Side-chain changes in an antibody against an Xre/MbcA/ParS antitoxin protein

The target was the antitoxin Xre/MbcA/ParS toxin-binding domain-containing protein from Longimicrobium sp.

Target sequence: MMSLVQTERRAAADVIDWAHSALALNYGEIGVALKTTERTVRRWRTCKFTPRGAARDRLETLRELRHLLTAVFGTETAAAEWLHSSVPALRGRTPASLLRTGAIESVIELLATIESGAYV

Starting antibody Fv, numbered sequentially along each chain: VH: QVQLQQSGPEDVKPGASVKISCKASGYDEDDDLYSFNWVKQSPGKGLEWLAHILGYEFTSYNPSLKSRATLTVDKSSSTVYLELRSLTSEDSSVYYCARRDLLSSIFGLEYWGQGTTVTVSS VL: DIVMTQTPSSLPVSLGDQASISCRSSQSSLNFYFQNRVEWYLQKPGQSPKLLIYKVSNRASGVPDRFSGSGSGTDFTLKISRVEAEDLGIYYCFQRLLGPLTFGAGTKLELK

Backbone model:
């Protein structure tokens, strides 16, 4: 049975791996999104270091995004397609471009607007 | 410092149309993502959300408007317009515009216009 | 449409009192991550509404820490730990849980 510390380290590594594979972000871009360095991101993947402070909060926000994408699109493939498609509301930018600048919450709000019916 | 400046008061007859404006001024980046919202306040009553436009393209309307409203945008002047048609005395209200910035760290209606009074009388 | 039932409609207080305003939504969002899209606004006489709280519990810029928001599911609360004269006015909750977006009917915070 994993301790609370080991569970937290595993969760951080899992969401980083998801961002790398499912969102097609390199570890430098993940570092920007988490307001940390690529070196720190790679260290968290080892499950030997516990994220703290603002980086922990941003990891939780990224985990929220993962769950929301699954809820809205049903599959990772559909979510990835949307993330890398031009969106008219973003004036031709992609939602992934917002993630690369660290605007995770902005992508969540965009999804919430699409899902909540505020667009009706 | 963002300010939302609304057009002035309107006195109109039943059955007419009105088009009121909301102009954003102050320092803004063109690449920001904004949701402009219109909110109605009837005399002695509370607030009613009417409509919004997201990113100058996606509109949503409260069904209570019964298709009598249209939002349009002039991107070059950063001005959003609400047109209300087939007015009745029940449309006499103060109309506020309010803006949400989806790229900011604050996700509420942070900026409000001063309100536009519309009076519908015979 | 979601109805935001706001209680009480009028809340007489003395300065320095704690105040609590309740807002109950008629439905919750089916999506877990949309369940926190509730905001609170204050409108003083002759003024436009002003954002106080977003995402249930986050204070907007410049809002004093005597204001706190809480809630989950369908039940949301705004608390003022020590009411000051500048806090008087009408408080509205606002939901972006489901369209169309709706305000509560308002709570007038006023002196006894």
């Amino acid at each position: 049975m994993m301790s609370l510390v080991q569970t937290e380290r595993r969760a951080a590594a899992d969401v980083i791996d998801w961002a790398h594979s499912a969102l097609a972000l390199n570890y430098g871009e993940i570092g920007v999104a988490l307001k940390t360095t690529e070196r720190t991101v790679r260290r968290w993947r080892t499950c030997k270091f516990t994220p703290r402070g603002a980086a922990r909060d941003r990891l939780e926000t990224l985990r929220e995004l993962r769950h929301l994408l699954t809820a809205v699109f049903g599959t990772e493939t559909a979510a990835a397609e949307w993330l890398h498609s031009s969106v008219p509301a973003l004036r031709g930018r992609t939602p992934a471009s917002l993630l690369r600048t660290g605007a995770i919450e902005s992508v969540i709000e965009l999804l919430a607007t699409i899902e909540s019916g505020a667009y009706v | 410092q963002v300010q939302l400046q609304q057009s002035g008061p309107e006195d109109v007859k039943p059955g007419a149309s009105v088009k009121i404006s909301c102009k954003a001024s102050g320092y803004d980046e063109d690449d920001d993502l904004y949701s402009f919202n219109w909110v109605k306040q009837s005399p002695g009553k509370g607030l009613e959300w009417l409509a919004h436009i997201l990113g100058y393209e996606f509109t949503s309307y409260n069904p209570s408007l019964k298709s009598r409203a249209t939002l349009t945008v002039d991107k070059s002047s950063s001005t959003v317009y609400l047109e209300l048609r087939s007015l009745t005395s029940e449309d006499s209200s103060v109309y506020y515009c309010a803006r949400r910035d989806l790229l900011s760290s604050i996700f509420g209606l942070e900026y409000w216009g001063q309100g536009t009074t519309v009076t519908v009388s015979s | 449409d979601i109805v935001m039932t706001q209680t009480p409609s009028s809340l007489p207080v003395s300065l320095g009192d704690q105040a609590s305003i309740s807002c109950r939504s008629s439905q919750s969002s089916l999506n877990f991550y949309f369940q926190n899209r509730v905001e609170w606004y204050l409108q003083k006489p002759g003024q436009s509404p002003k954002l106080l709280i977003y995402k249930v519990s986050n204070r907007a810029s410049g809002v004093p820490d005597r204001f706190s928001g809480s809630g989950s599911g369908t039940d949301f609360t705004l608390k003022i730990s020590r009411v000051e004269a500048e806090d008087l006015g009408i408080y509205y909750c606002f939901q972006r849980l489901l369209g169309p977006l709706t305000f509560g009917a308002g709570t007038k915070l006023e002196l006894k």

All structures and outcomes here came from computer prediction rather than measurement, and real binding may differ.

The first mutant combined H:Y34I in the heavy chain with L:L30Q in the light chain, and was predicted to be neutral. These positions, in CDR-H1 and CDR-L1, made no consistent contact with the target before or after. Elsewhere, H:Leu54 gained packing against target Ala89, while H:Asp31 lost its backbone hydrogen bond to target Arg93 and H:Leu103 left target Leu98. The starting antibody remained the working design.

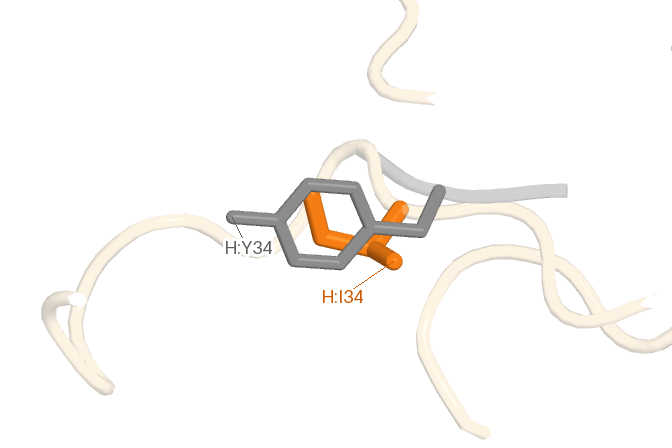
H:Y34I, with no target residue near enough to draw; close-ups show the old side chain in gray, the new one in orange and target residues in blue. In every panel, a dashed line is a polar contact in that particular model; the description keeps to bonds found in a majority of the models.

Predicted affinity fell with the pair L:R37H and L:R96N. Both arginines, in CDR-L1 and CDR-L3 respectively, had formed salt bridges with target Glu109, and the mutant could not be placed reliably on the target. Histidine is mostly uncharged and asparagine is neutral, so the carboxylate probably lost its positive partners, although the cost could not be divided between the changes. Both arginines were retained.

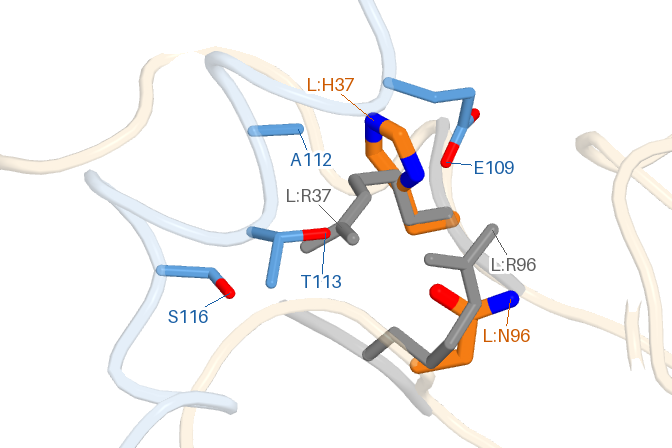
L:R37H and L:R96N laid onto the working design's pose, with target Glu109, Ala112, Thr113 and Ser116.

L:F34W together with L:L101W was expected to hurt. L:Phe34 in CDR-L1 had rested against target Leu68, Ala112 and Glu115, whereas L:Leu101 in CDR-L3 had no regular partner. No dependable binding arrangement emerged for the mutant. A bulky indole may have been too much for either site, and neither change was kept.

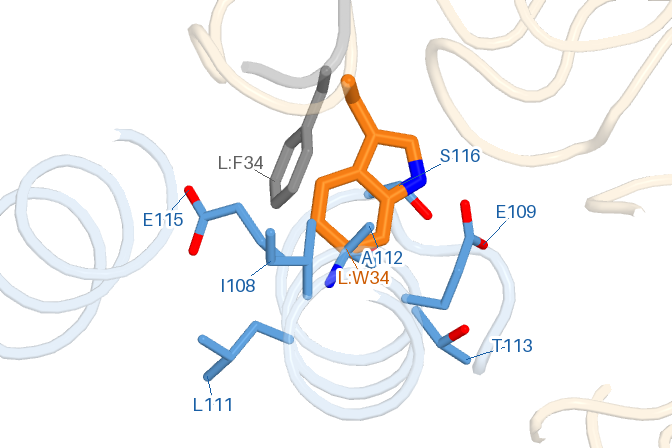
L:F34W laid onto the working design's pose, near target Ile108, Glu109, Leu111, Ala112 and Glu115.

H:L102T, in CDR-H3, was predicted to bind worse. The leucine had packed against target Glu109 and hydrogen-bonded through its backbone to target Ser106. With threonine, the antibody's placement became uncertain. A shorter, polar side chain that branches next to the backbone may have covered this helical surface less well or altered the loop's shape. Leucine stayed.

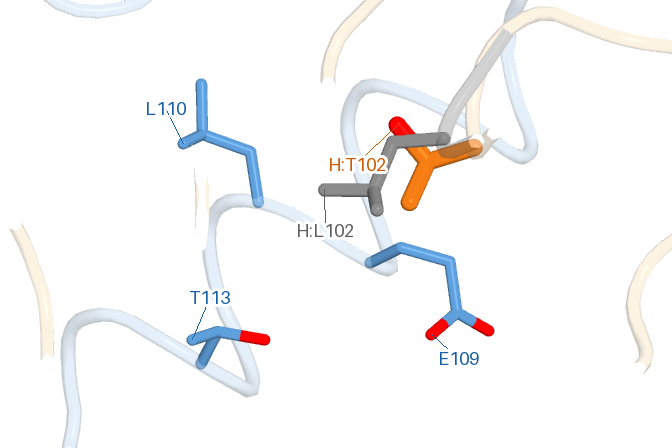
H:L102T beside target Glu109, Leu110 and Thr113.

The next mutant paired H:D30N with L:N31F and gave a large predicted gain. In CDR-L1, L:Asn31 had only grazed target Leu68, Ala71 and Glu115, while the phenylalanine settled against Leu68. In CDR-H1, H:Asp30 had made a backbone hydrogen bond to target Arg91, and the asparagine also hydrogen-bonded to that residue. The antibody shifted on the target: H:Phe58 reached target Ile114, L:Tyr33 left target Leu68 and gained Glu105 and Ile108, and H:Asp31 lost its backbone bond to target Arg93.

Covering a hydrophobic leucine with an aromatic ring instead of an amide was a plausible source of the gain, but neither change was tested alone. Both entered the working design.

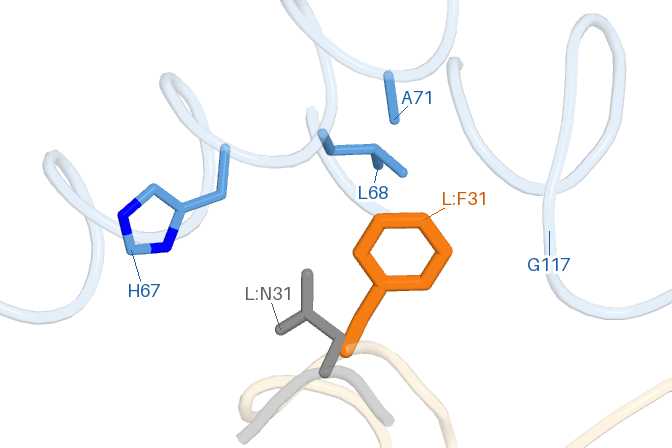
L:N31F, with the old binder laid onto the new pose, near target His67, Leu68, Ala71 and Gly117.

On this background, H:F107L was predicted to be strongly deleterious. The CDR-H3 phenylalanine had lain across target Glu105, Ser106 and Glu109, whereas leucine made only glancing contact with Glu109. A new salt bridge between H:Asp32 and target Arg93 did not compensate. Even glutamates offer nonpolar methylene groups for packing, and a broad, flat ring probably covered them better. The change was dropped.

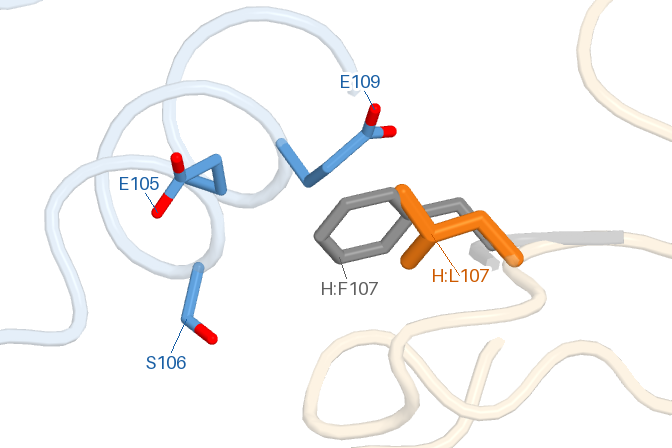
H:F107L with target Glu105, Ser106 and Glu109.

Combining H:L102I with L:G99A produced a predicted loss. The isoleucine kept the backbone bond to target Ser106 but no longer packed against target Glu109. In CDR-L3, L:Gly99 had shared a main-chain hydrogen bond with target Ala118, which alanine exchanged for contact with target Gly117. H:Leu54 gained target Leu110, while H:Leu33 lost target Ala89 and L:Tyr33 lost its packing on target Glu109. Glycine's flexibility may have allowed the main-chain pairing, but either change could have been responsible, and neither was adopted.

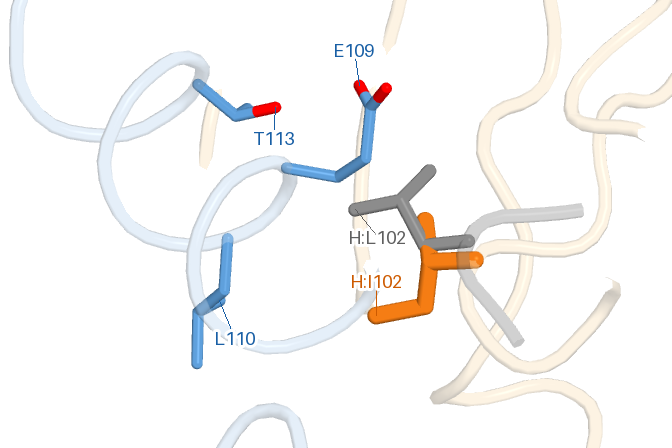
H:L102I near target Glu109, Leu110 and Thr113.

With H:L54D, predicted affinity fell sharply. This CDR-H2 leucine had sat against target Thr113 and Ile114, and the aspartate mutant had no well-defined position on the target. The likely cause was the loss of hydrophobic packing, added to the cost of taking a charge out of water and into a largely nonpolar patch. The working design kept leucine.

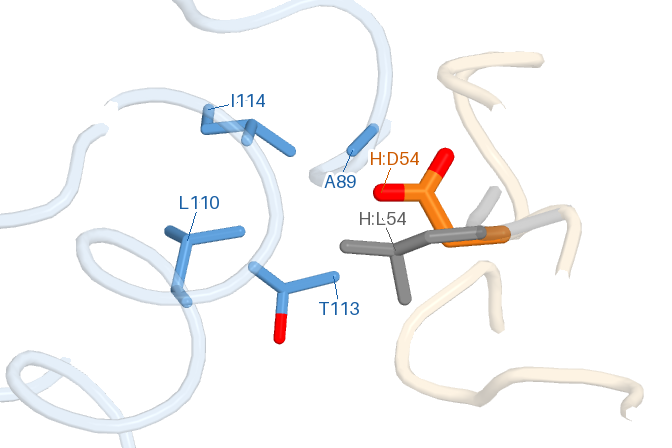
H:L54D laid onto the working design's pose, with target Ala89, Leu110, Thr113 and Ile114.

H:F58Y, also in CDR-H2, was predicted to bind better. In the working design the phenylalanine had packed against target Ile114; tyrosine held that contact and added target Val87 and Ala89. No hydrogen bond appeared for the new hydroxyl, so the benefit probably came from a fuller fit of the ring against this nonpolar patch. The change was carried forward alongside H:D30N and L:N31F.

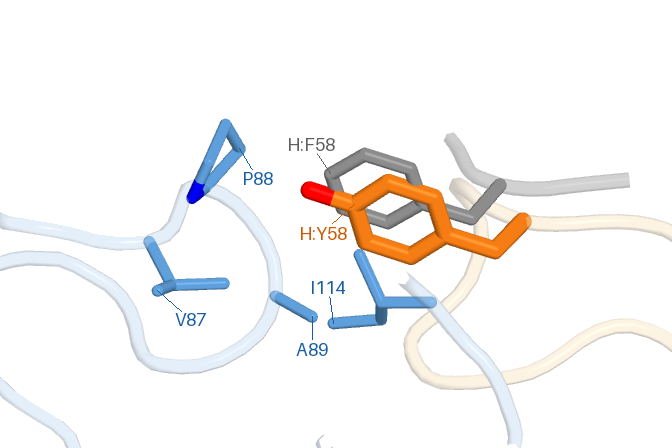
H:F58Y beside target Val87, Pro88, Ala89 and Ile114.

In CDR-H1, H:L33S was expected to hurt. Leucine had covered target Ala89 and Leu90, but serine merely brushed target Ala89 and Arg91, and the antibody moved. H:Asp32, H:Leu102 and H:Leu103 picked up target Pro88, Leu110 and Leu90, respectively. Meanwhile H:Tyr58 lost target Ala89, L:Tyr33 lost target Glu64, and L:Arg37 lost its hydrogen bond to the backbone of target Val120. Leucine seemed to be a hydrophobic anchor that a small polar residue could not replace, and it was retained.

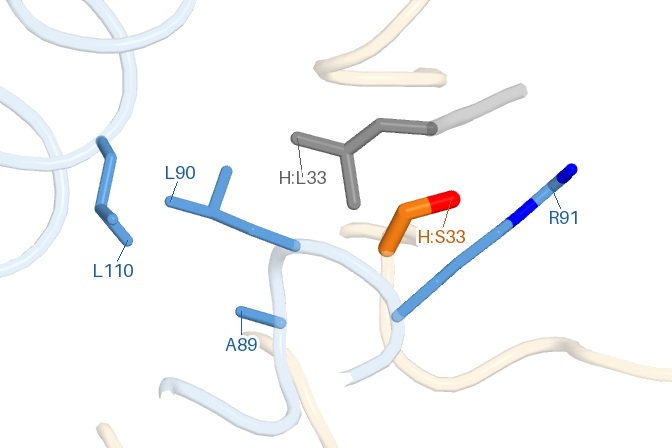
H:L33S with target Ala89, Leu90, Arg91 and Leu110.

H:L102I was then tried alone and was predicted to be deleterious. Like leucine, the isoleucine made the backbone bond to target Ser106 and packed against target Glu109, so its own contacts did not explain the loss. Farther away, H:Phe107, L:Phe31 and L:Tyr33 lost target Ser106, Leu68 and Glu64, respectively, although H:Leu54 and H:Tyr58 gained target Leu110 and H:Asp31 regained its bond to target Arg93. Isoleucine and threonine both branch at the beta carbon, which may not have suited this loop. The mutant was set aside.

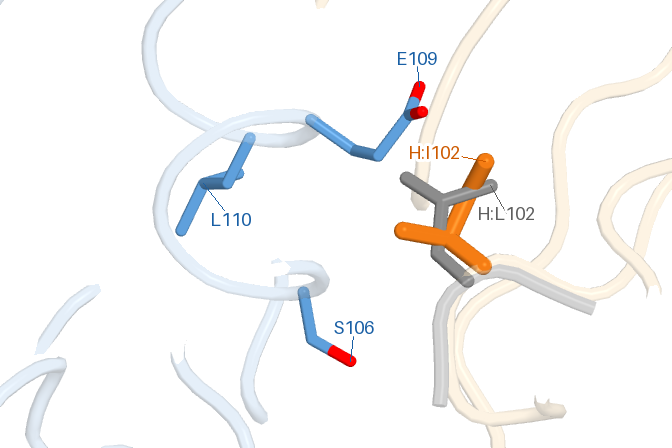
H:L102I beside target Ser106, Glu109 and Leu110.

A mutant carrying H:S35V and H:L102I was predicted to bind worse. H:Ser35 in CDR-H1 had no stable contact, whereas valine reached target Thr113. H:Arg100 also gained a salt bridge to target Glu109 and a hydrogen bond to Thr113. The isoleucine kept leucine's contacts and added packing on target Ser106, but H:Phe107 lost that serine, H:Leu33 lost target Ala89 and L:Phe31 lost target His67. The additions did not rescue H:L102I, and the working design stood.

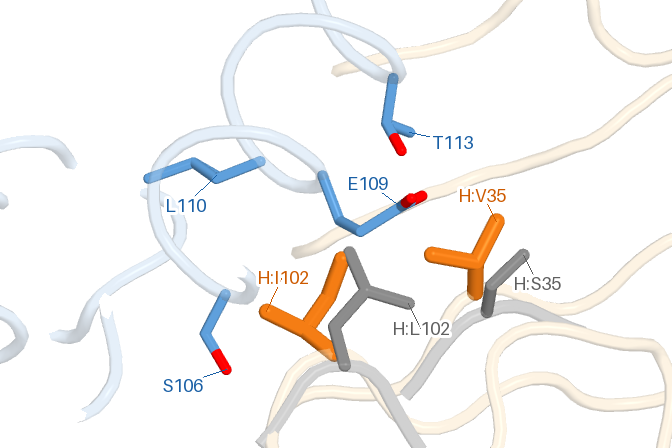
H:L102I and H:S35V with target Ser106, Glu109, Leu110 and Thr113.

By itself, H:S35V was predicted to be neutral. Valine again met target Thr113, H:Arg100 made the same new bonds, and H:Leu54 gained target Ala89. The light chain, however, lost contacts at the target's C-terminal end: the hydrogen bonds from L:Arg37 to Val120 and from L:Gly99 to Ala118, and the packing of L:Leu98 against Tyr119. Gains and losses may have cancelled, which pointed to isoleucine as the liability in the preceding pair. Valine was not carried forward.

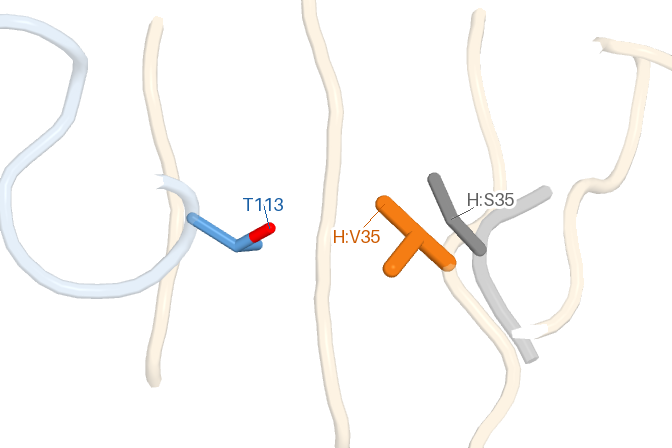
H:S35V next to target Thr113.

H:E29I with H:L33S gave a large predicted loss. Neither glutamate nor isoleucine at H:29, in CDR-H1, engaged the target steadily. Serine again replaced leucine's packing on target Ala89 and Leu90 with faint contact at Ala89 and Arg91, and the pose shifted. H:Tyr58, H:Phe107 and L:Tyr33 lost target Ala89, Ser106 and Glu64, respectively, while H:Asp32 met target Pro88, H:Leu54 met target Leu110 and H:Ser60 bonded to the backbone of target Ser116. The loss exceeded that of H:L33S alone, suggesting an added cost from H:E29I that no direct contact explained. Both changes were discarded.

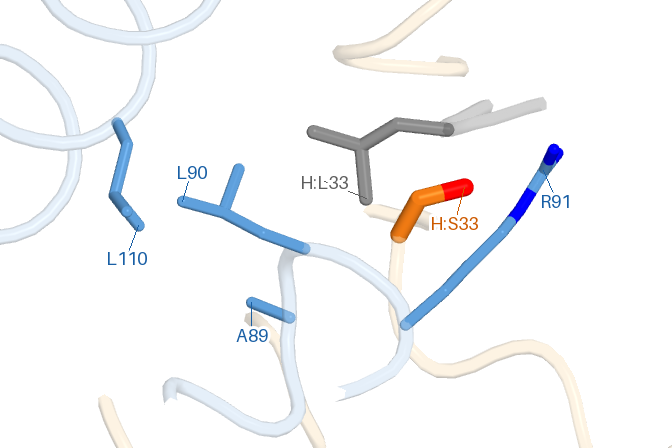
H:L33S near target Ala89, Leu90, Arg91 and Leu110.

The best design overall carried H:D30N, H:F58Y and L:N31F. It was predicted to bind far better than the starting antibody, with moderate confidence in its modelled interface.

Final sequence: VH: QVQLQQSGPEDVKPGASVKISCKASGYDENDDLYSFNWVKQSPGKGLEWLAHILGYEYTSYNPSLKSRATLTVDKSSSTVYLELRSLTSEDSSVYYCARRDLLSSIFGLEYWGQGTTVTVSS VL: DIVMTQTPSSLPVSLGDQASISCRSSQSSLFFYFQNRVEWYLQKPGQSPKLLIYKVSNRASGVPDRFSGSGSGTDFTLKISRVEAEDLGIYYCFQRLLGPLTFGAGTKLELK

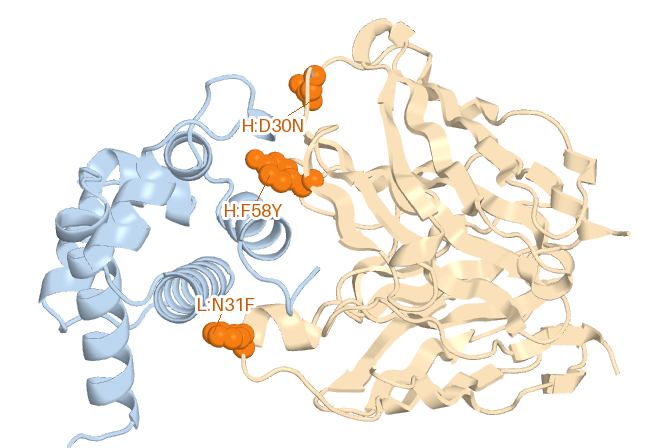
The final complex, with the target in pale blue, the binder in pale orange and side chains that differ from the start as orange spheres.

Taken together, the predictions favored aromatic and aliphatic packing around a charged contact at target Glu109. That glutamate paired with L:Arg37 and L:Arg96 and was flanked by H:Leu102, H:Phe107 and L:Tyr33. The rings of L:Phe31 and L:Phe34 covered target Leu68, though the benefit of L:Phe31 was seen only together with H:Asn30. On the nonpolar surface around target Val87, Ala89, Leu90 and Ile114, tyrosine was preferred to phenylalanine at H:58, and leucine to the polar replacements tried at H:33 and nearby H:54. At the target's C-terminal end, L:Gly99 bonded to Ala118, L:Leu98 packed against Tyr119 and L:Leu101 against Val120.

The predictions argued against removing the arginine pair, putting aspartate at H:54 or serine at H:33, trading the H:107 ring for leucine, using beta-branched residues at H:102, or installing tryptophans at L:34 and L:101 together. New contacts alone were a poor guide to predicted affinity, since several mutants gained them while giving up others across the interface.